Designing a minibinder against a histidine kinase from Candidatus Puniceispirillum marinum

How can a small protein grip a surface that mixes exposed strand backbone, bulky aromatic rings and charged side chains? Backbone needs aligned hydrogen-bond partners, rings favor nonpolar cover, and charges need water or a polar counterpart. This is the problem posed by the multi-sensor signal transduction histidine kinase of Candidatus Puniceispirillum marinum, whose sequence here may represent a single domain.

Target sequence: MTQLCWSFRQVHMMASQQNPKLRFAAIAANLAPARNAVRHYMARNGWQDMEMDVSIALGEVLQNIVRHGFTAHDKSGHFVLYLKATDLRLYIEVVDNALPSDPATWTSAGKPLHEGGHGLRLIKSIAHKVDFIPLKTGNKVCLYFWKR

Starting binder, 81 residues: DDDATAAFLTADIGDDRLHVAFRRDNADTVTIEIERETDDGSELATMHGPASDLSPVLAYVAENLSEAERARALAFLREAA

Computed backbone of the complex, before any changes:
Amino acid sequence: MTQLCWSFRQVHMMASQQNPKLRFAAIAANLAPARNAVRHYMARNGWQDMEMDVSIALGEVLQNIVRHGFTAHDKSGHFVLYLKATDLRLYIEVVDNALPSDPATWTSAGKPLHEGGHGLRLIKSIAHKVDFIPLKTGNKVCLYFWKR
Amino acid sequence: DDDATAAFLTADIGDDRLHVAFRRDNADTVTIEIERETDDGSELATMHGPASDLSPVLAYVAENLSEAERARALAFLREAA
Repeated sequence: MTQLCWSFRQVHMMASQQNPKLRFAAIAANLAPARNAVRHYMARNGWQDMEMDVSIALGEVLQNIVRHGFTAHDKSGHFVLYLKATDLRLYIEVVDNALPSDPATWTSAGKPLHEGGHGLRLIKSIAHKVDFIPLKTGNKVCLYFWKR
Repeated sequence: DDDATAAFLTADIGDDRLHVAFRRDNADTVTIEIERETDDGSELATMHGPASDLSPVLAYVAENLSEAERARALAFLREAA
């Protein structure tokens, strides 16, 4: 037998339920609400078993934005979360309007802060793939997870 | 389980977005997701089959993706497989 037992499934998903784009002011008070919004999205989409890990990795990303992204008097900062979940993958995109973030600075400034000063290393140990993409007026971080 | 691996592509192509995920489920089988995201929604294809012959996946790519999408998907699949 030539023996190619492939299965194929295709779903057309209407744009009426766009994947969430969630905007937050880049302040510490919004870190928990942002993590909670992602947790609820994950639960609705069958990703509840990864909630702890994702919350930790996302928390490190968002905390770096709040800590390093803006001058002390800049109140105009924000970040936007884009979320997409399928049976195979969870993708979280975080876009901010912060000053350019340098991952090497995270490692250098990642001297043990009592709150998790190893943020970049922690993110990479939890997410299956992490991309750091500088933008013209901010930064983008892409986090990827797969189901077991 | 412990042998499972996965690779991911997300690419912006014009106003659209292409997602490809390749998971080797075990030594013998793979699962592949190909998703095209447009202003009107998305098409998600999920394909599962023997790791030894990806010809049906390549046929899907050739028949259903634009030239730009196909170039990105084929490069990714070649590297992931």

Every structure and binding outcome described here is a computational prediction, not a measurement. All edits are to the binder, and each variant is made from and compared with the baseline, the best design so far. Initially, the binder's fourth strand pairs with a target strand while its other strands and first helix contact the surrounding surface.

Q: Binder Glu43, on the fourth strand, hydrogen-bonds to target Gln10 and His12 and rests against the histidine. What does p.Glu43Ala do?

A: Predicted binding is essentially unchanged, and the baseline stays. Alanine still touches target His12, while binder Tyr60 picks up a hydrogen bond to target Gln10. The glutamate's bonds appear dispensable, perhaps because water competes for them.

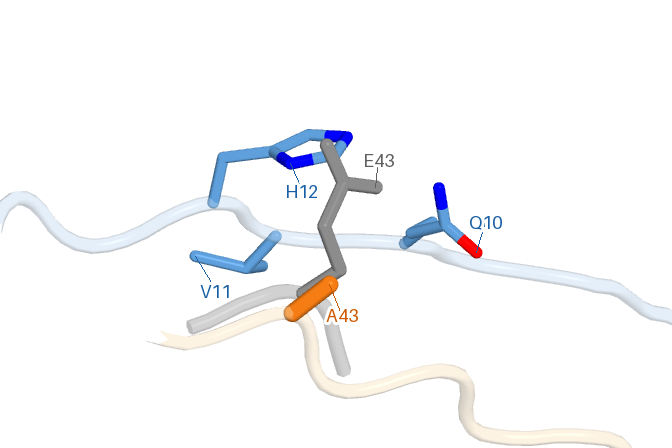
Close-up of p.Glu43Ala with target Gln10, Val11 and His12, showing the old side chain in gray, the new one in orange and target residues in blue. Throughout, dashed lines are the polar contacts of just the one model drawn; a bond that most other predictions lack is treated as absent in the text.

Q: Binder Ala7, on the first strand, has no consistent target contact, and Gly49, on the fourth, grazes target Cys5 and Trp6. How does p.Ala7Met + p.Gly49Glu fare?

A: The pair is predicted to weaken binding greatly and is dropped. No reliable bound arrangement emerges. Glutamate may crowd a spot suited to glycine, although the methionine could also be responsible.

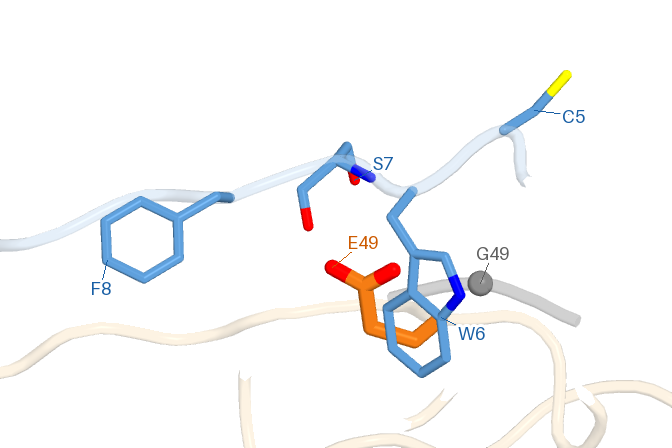
The p.Gly49Glu edit, laid onto the earlier design's pose, with target Cys5, Trp6, Ser7 and Phe8.

Q: Binder Asn26, on the second strand, makes no lasting contact with the target. What follows from p.Asn26Asp?

A: Binding is predicted to stay about the same, so the edit is not kept. Aspartate also stays clear of the target, which probably explains why the added charge matters little.

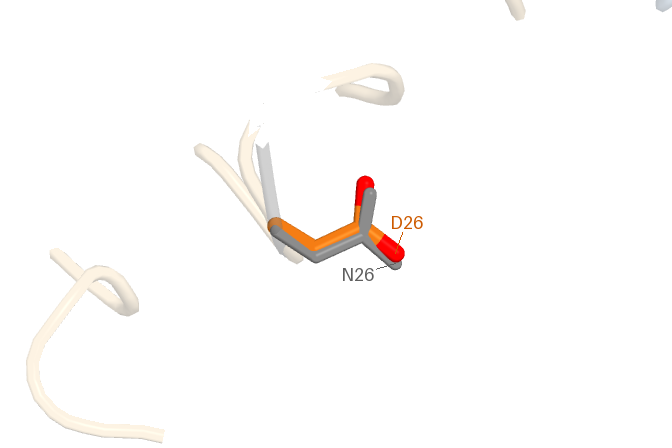
Close-up of p.Asn26Asp, with no target residue near enough to draw.

Q: Binder Ala21, on the second strand, touches target Leu88, and Pro56, in the first helix, lies against target Trp6. What is the effect of p.Ala21Leu + p.Pro56Glu?

A: This variant is predicted to weaken binding and is set aside. Each new residue keeps its partner. Binder Glu33 gains packing against target Arg89, but binder Thr10 loses its hydrogen bond to target Tyr144. Leucine may nudge the sheet, or glutamate may cover the tryptophan less well than proline's nonpolar ring.

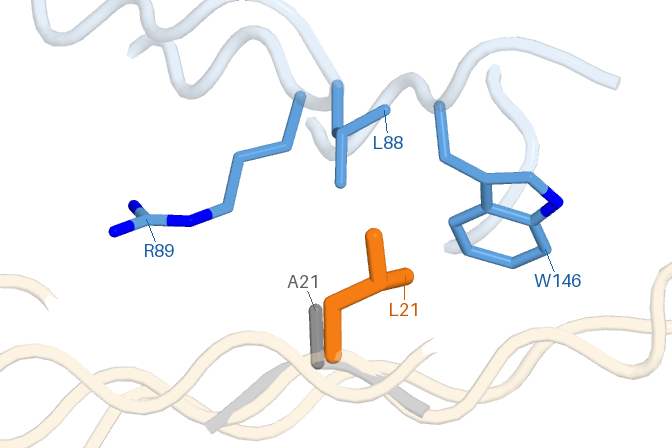
The p.Ala21Leu edit beside target Leu88, Arg89 and Trp146.

Q: Binder Glu35, on the third strand, lies against target Lys84 and forms salt bridges with it and target Arg89. What happens with p.Glu35Gln?

A: The prediction shows little difference in binding, and the baseline stands. Glutamine still rests on the lysine and hydrogen-bonds to the arginine, while binder Arg17 gains contact with target Tyr82. A neutral polar group seems sufficient, possibly because binder Glu33 and Glu37 still supply negative charge nearby.

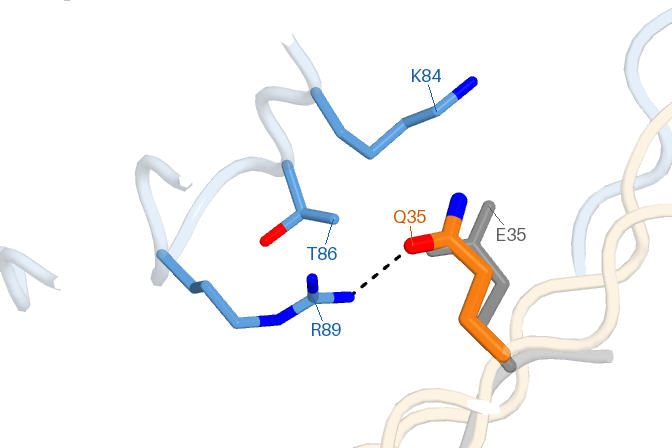
The p.Glu35Gln edit among target Lys84, Thr86 and Arg89.

Q: Binder Asp53, in the loop before the first helix, hydrogen-bonds through its backbone to target Trp6. What comes of p.Asp53Thr?

A: A large weakening of binding is predicted, and the edit is discarded. The model cannot place the binder with confidence. A backbone bond alone does not explain this sensitivity. Aspartate often stabilizes turns and helix starts, so branched threonine may disturb the loop's shape.

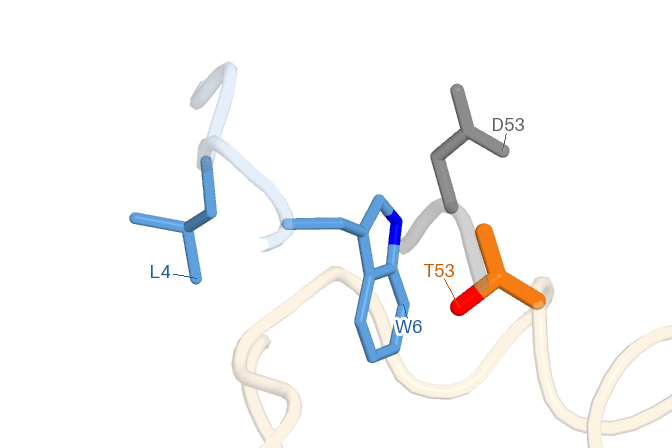
Close-up of p.Asp53Thr near target Leu4 and Trp6.

Q: Binder Ala4, in a loop, just brushes target Trp146. Binder Glu35 pairs with target Lys84 and Arg89, and Glu43 bonds to target Gln10 and His12. How does p.Ala4Ile + p.Glu35Asp + p.Glu43Asp compare?

A: Predicted binding hardly moves, and none of these edits is retained. Isoleucine settles against target Trp146, and binder Glu37 gains packing on target Tyr82. Binder Asp35 keeps the salt bridges without packing on the lysine, while Asp43 holds target His12 but lets go of Gln10. Small gains and losses may cancel.

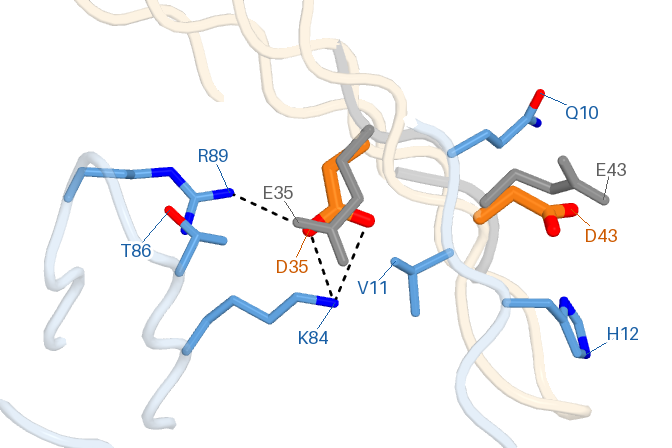
The p.Glu35Asp and p.Glu43Asp edits with target Gln10, His12, Lys84 and Arg89.

Q: Binder Ala21 sits against target Leu88, and binder Glu35 bridges target Lys84 and Arg89. What does p.Ala21Tyr + p.Glu35Lys do?

A: It is predicted to weaken binding severely and is abandoned. With no dependable pose, the cause is uncertain. Lysine would face positive target charges, and tyrosine may be too large for the alanine's space. Either could suffice.

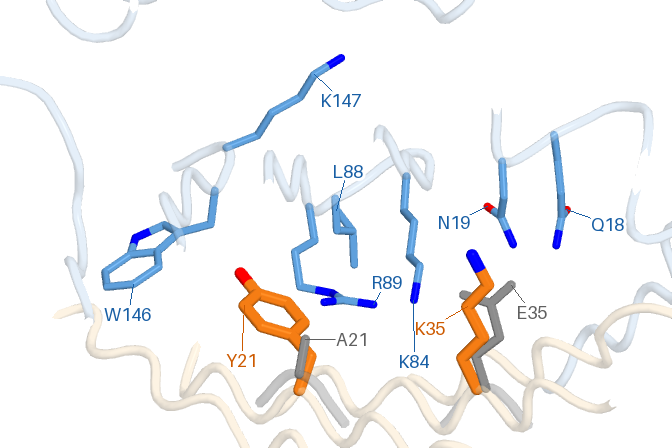
The p.Ala21Tyr and p.Glu35Lys edits with target Lys84, Leu88, Arg89 and Trp146.

Q: Binder Glu35 pairs with target Lys84 and Arg89, binder His48 on the fourth strand shares backbone hydrogen bonding with target Ser7, and binder Glu79 in the second helix has no regular target contact. What results from p.Glu35Asp + p.His48Glu + p.Glu79Arg?

A: The combination is predicted to strengthen binding and becomes the baseline. Binder Asp35 preserves the salt bridges, Glu48 preserves the strand pairing, and Arg79 stays off the target. Elsewhere, binder Thr31 reaches target Trp146, binder Ser42 hydrogen-bonds to target Lys84, and binder Glu33 shifts its packing from target Leu88 to Arg89. The sheet may seat better, but this variant cannot single out an edit.

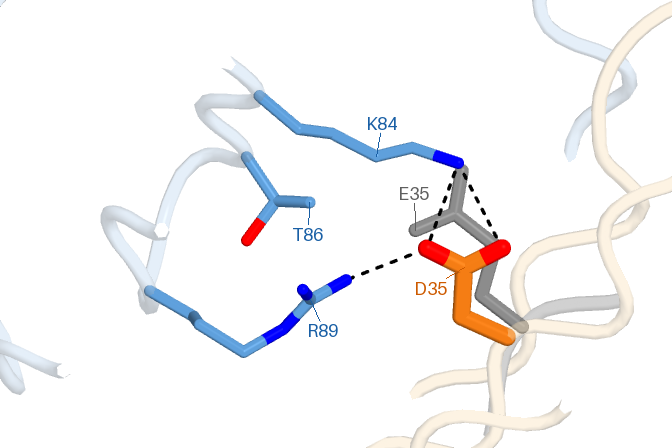
Close-up of p.Glu35Asp with target Lys84, Thr86 and Arg89.

Q: Binder Thr31, on the third strand, now touches target Trp146, and Pro50, on the fourth, lies against target Leu4 and Trp6. How does p.Thr31Ile + p.Pro50Ala fare?

A: Stronger binding is predicted, and both edits join the baseline. Isoleucine packs against target Trp146, whereas alanine only skims target Trp6. A fully nonpolar side chain plausibly suits the tryptophan better than threonine does, though removing proline might also relax the strand.

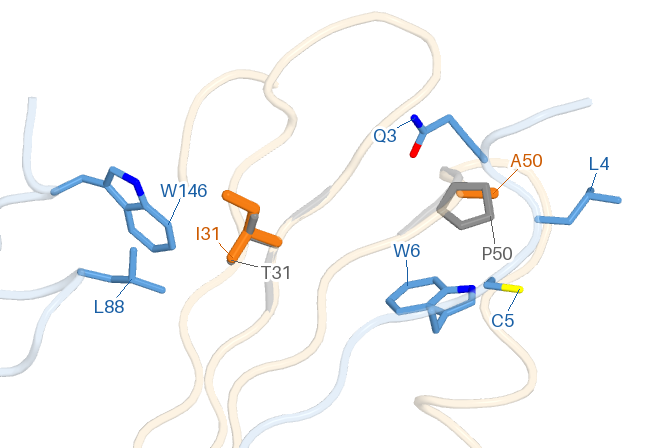
The p.Thr31Ile and p.Pro50Ala edits with target Leu4, Trp6, Leu88 and Trp146.

Q: On the binder's fourth strand, Met47 nestles against target Trp6 and Phe8, and Gly49 lightly touches that tryptophan. What happens with p.Met47Gln + p.Gly49Ala?

A: The edits are predicted to weaken binding sharply and are left behind. The complex has no trustworthy arrangement. Glutamine would put a polar amide against aromatic rings, and alanine may intrude where glycine fits. Both variants replacing Gly49 fare badly, but each carries another edit.

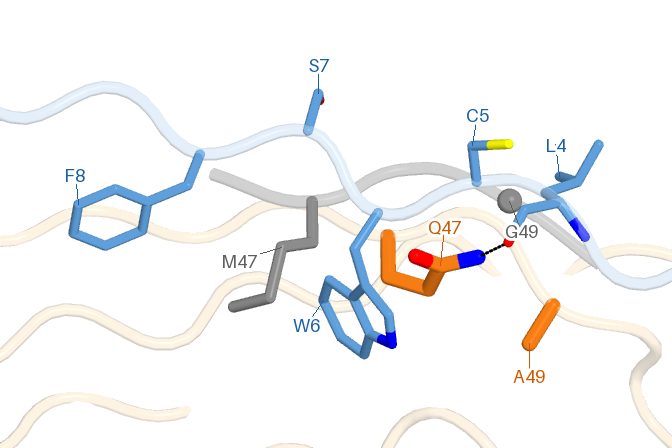
The p.Met47Gln and p.Gly49Ala edits near target Cys5, Trp6, Ser7 and Phe8.

Q: Binder Asp40, in a loop, pairs backbones with target Ala15. Binder Leu44, on the fourth strand, does so with target Val11 and packs against target Val11, Met13 and Thr86. What does p.Asp40Asn + p.Leu44Tyr do?

A: Predicted binding weakens drastically, so the baseline holds. No convincing docked structure results. Tyrosine may overfill the leucine's niche and disrupt the strand pairing, although a contribution from asparagine cannot be excluded.

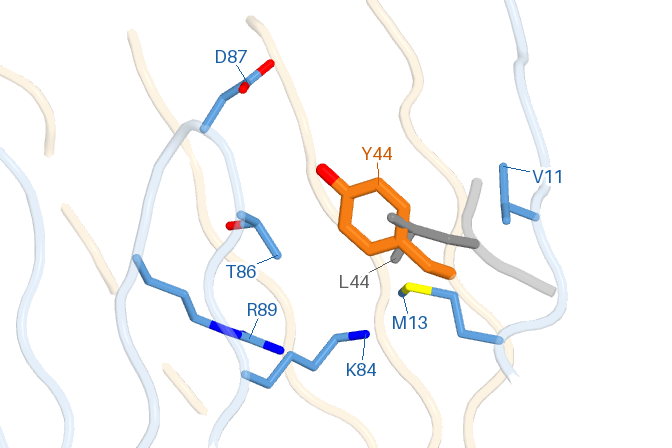
Close-up of p.Leu44Tyr with target Val11, Met13, Lys84 and Thr86.

Q: Binder Glu48 contacts target Ser7 through backbone hydrogen bonding. What is the effect of p.Glu48His, which restores the starting residue?

A: The reversal is predicted to weaken binding, so glutamate stays. The backbone pairing survives, while target Trp146 loses contact with binder Ile31 and gains it with binder Ala6. This isolates a preference for glutamate over histidine and suggests it contributed to the earlier gain, though local contacts do not show why.

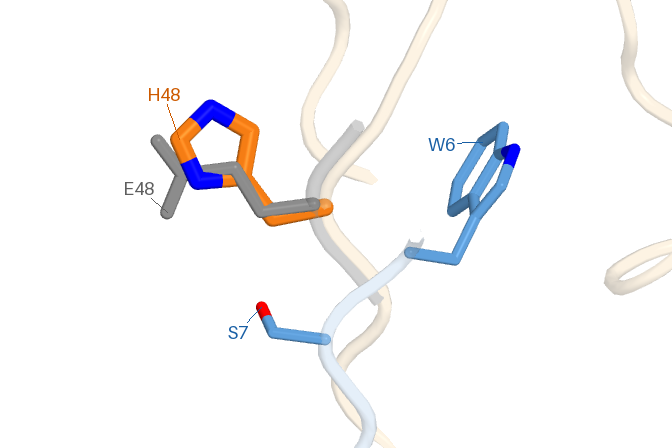
The p.Glu48His edit beside target Trp6 and Ser7.

Q: Binder Val30, on the third strand, rests against target Trp6. How does p.Val30Trp turn out?

A: This edit alone is predicted to weaken binding greatly and is rejected. The binder's placement becomes uncertain. Binder Met47, Leu54, Pro56 and Val57 already surround the target's tryptophan, so another large ring probably has no room.

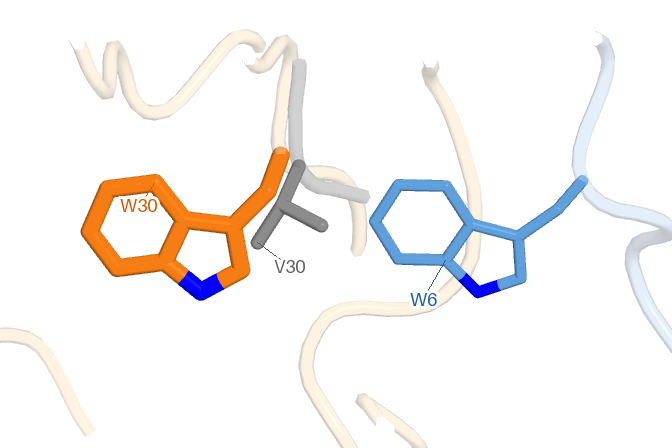
Close-up of p.Val30Trp with target Trp6.

Q: Binder Ile31 covers target Trp146, while binder Asp40 and Glu48 pair backbones with target Ala15 and Ser7, respectively. What follows from p.Ile31Arg + p.Asp40Glu + p.Glu48Ile?

A: Much weaker binding is predicted, and the variant is dropped. The backbone pairings persist, but arginine touches target Leu88 in place of Trp146. That tryptophan also loses binder Ala21 while gaining Ala6. Binder Glu33 shifts its packing from target Arg89 to Leu88, and binder Leu44 stops packing on target Val11. Poorer nonpolar cover and the loss of Glu48 may both matter.

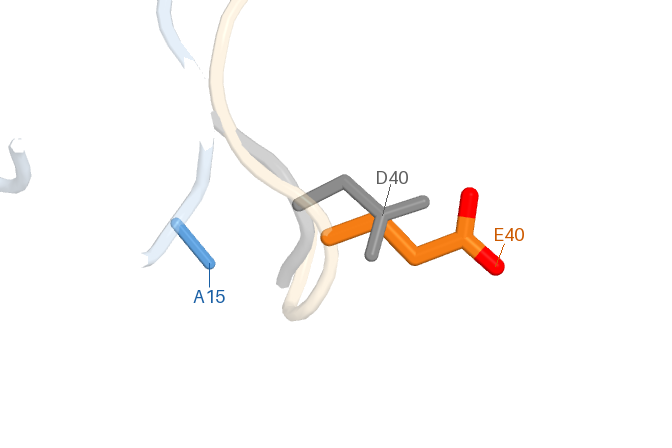
The p.Asp40Glu edit next to target Ala15.

Q: Binder His19, on the second strand, lies against target Arg89 and Tyr91. What does p.His19Phe do?

A: It is predicted to strengthen binding and enters the baseline. Phenylalanine keeps the contact with target Tyr91 and gives up that with Arg89. Its nonpolar ring likely suits the tyrosine better and costs less to remove from water than histidine's polar ring.

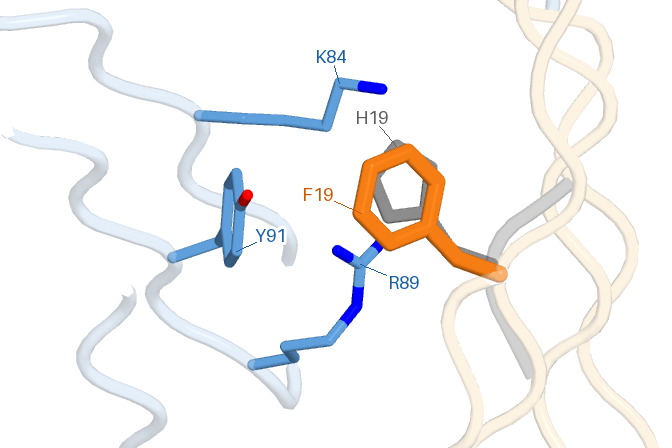
Close-up of p.His19Phe with target Lys84, Arg89 and Tyr91.

Q: Binder Thr5, on the first strand, has no persistent target contact. What comes of p.Thr5Gly?

A: Predicted binding remains much the same, and the baseline is kept. Glycine makes no target contact either. Binder Ile31 slips off target Trp146 without evident cost, which cautions against resting an explanation on that contact alone.

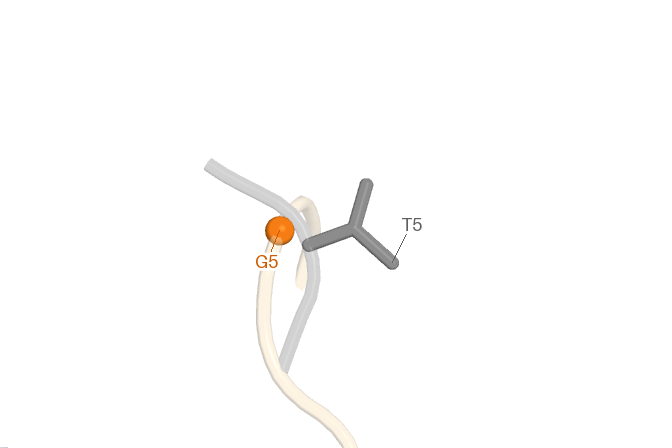
Close-up of p.Thr5Gly, with no target residue close enough to be shown.

The best design carries p.His19Phe + p.Thr31Ile + p.Glu35Asp + p.His48Glu + p.Pro50Ala + p.Glu79Arg. It is predicted to bind far more strongly than the starting design, with a confidently modelled interface.

Final binder: DDDATAAFLTADIGDDRLFVAFRRDNADTVIIEIDRETDDGSELATMEGAASDLSPVLAYVAENLSEAERARALAFLRRAA

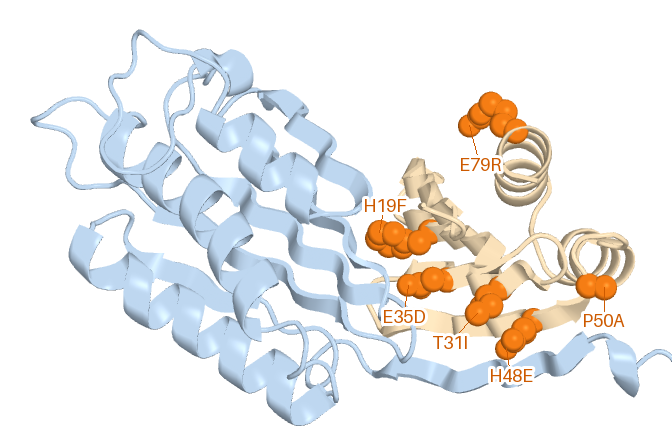
The whole final complex, with the target in pale blue, the binder in pale orange and side chains that differ from the start as orange spheres.

The predictions favor a binder whose fourth strand and adjoining loop pair with the target backbone from Ser7 to Ala15, flanked by well-fitted nonpolar side chains. Binder Val30, Met47, Leu54, Pro56 and Val57 surround target Trp6, and binder Met47 and Tyr60 meet target Phe8. Binder Phe8, Ala21 and Ile31 cover target Trp146, binder Leu44 fits against target Val11 and Thr86, and an aromatic, nonpolar residue at binder position 19 suits target Tyr91.

Facing target Lys84 and Arg89, the favored design places acids at binder positions 33, 35 and 37, although neutral glutamine is tolerated at 35. Glutamate is preferred over histidine at binder position 48, and aspartate over threonine at 53. Binder positions 5, 26 and 43 accept the substitutions tried.

The predictions argue most directly against tryptophan at binder position 30 and threonine at 53. Less certainly, because these edits come in combinations, they discourage bulk at binder positions 21 and 44, positive charge at 31 and 35, a polar residue at 47, and replacing Gly49.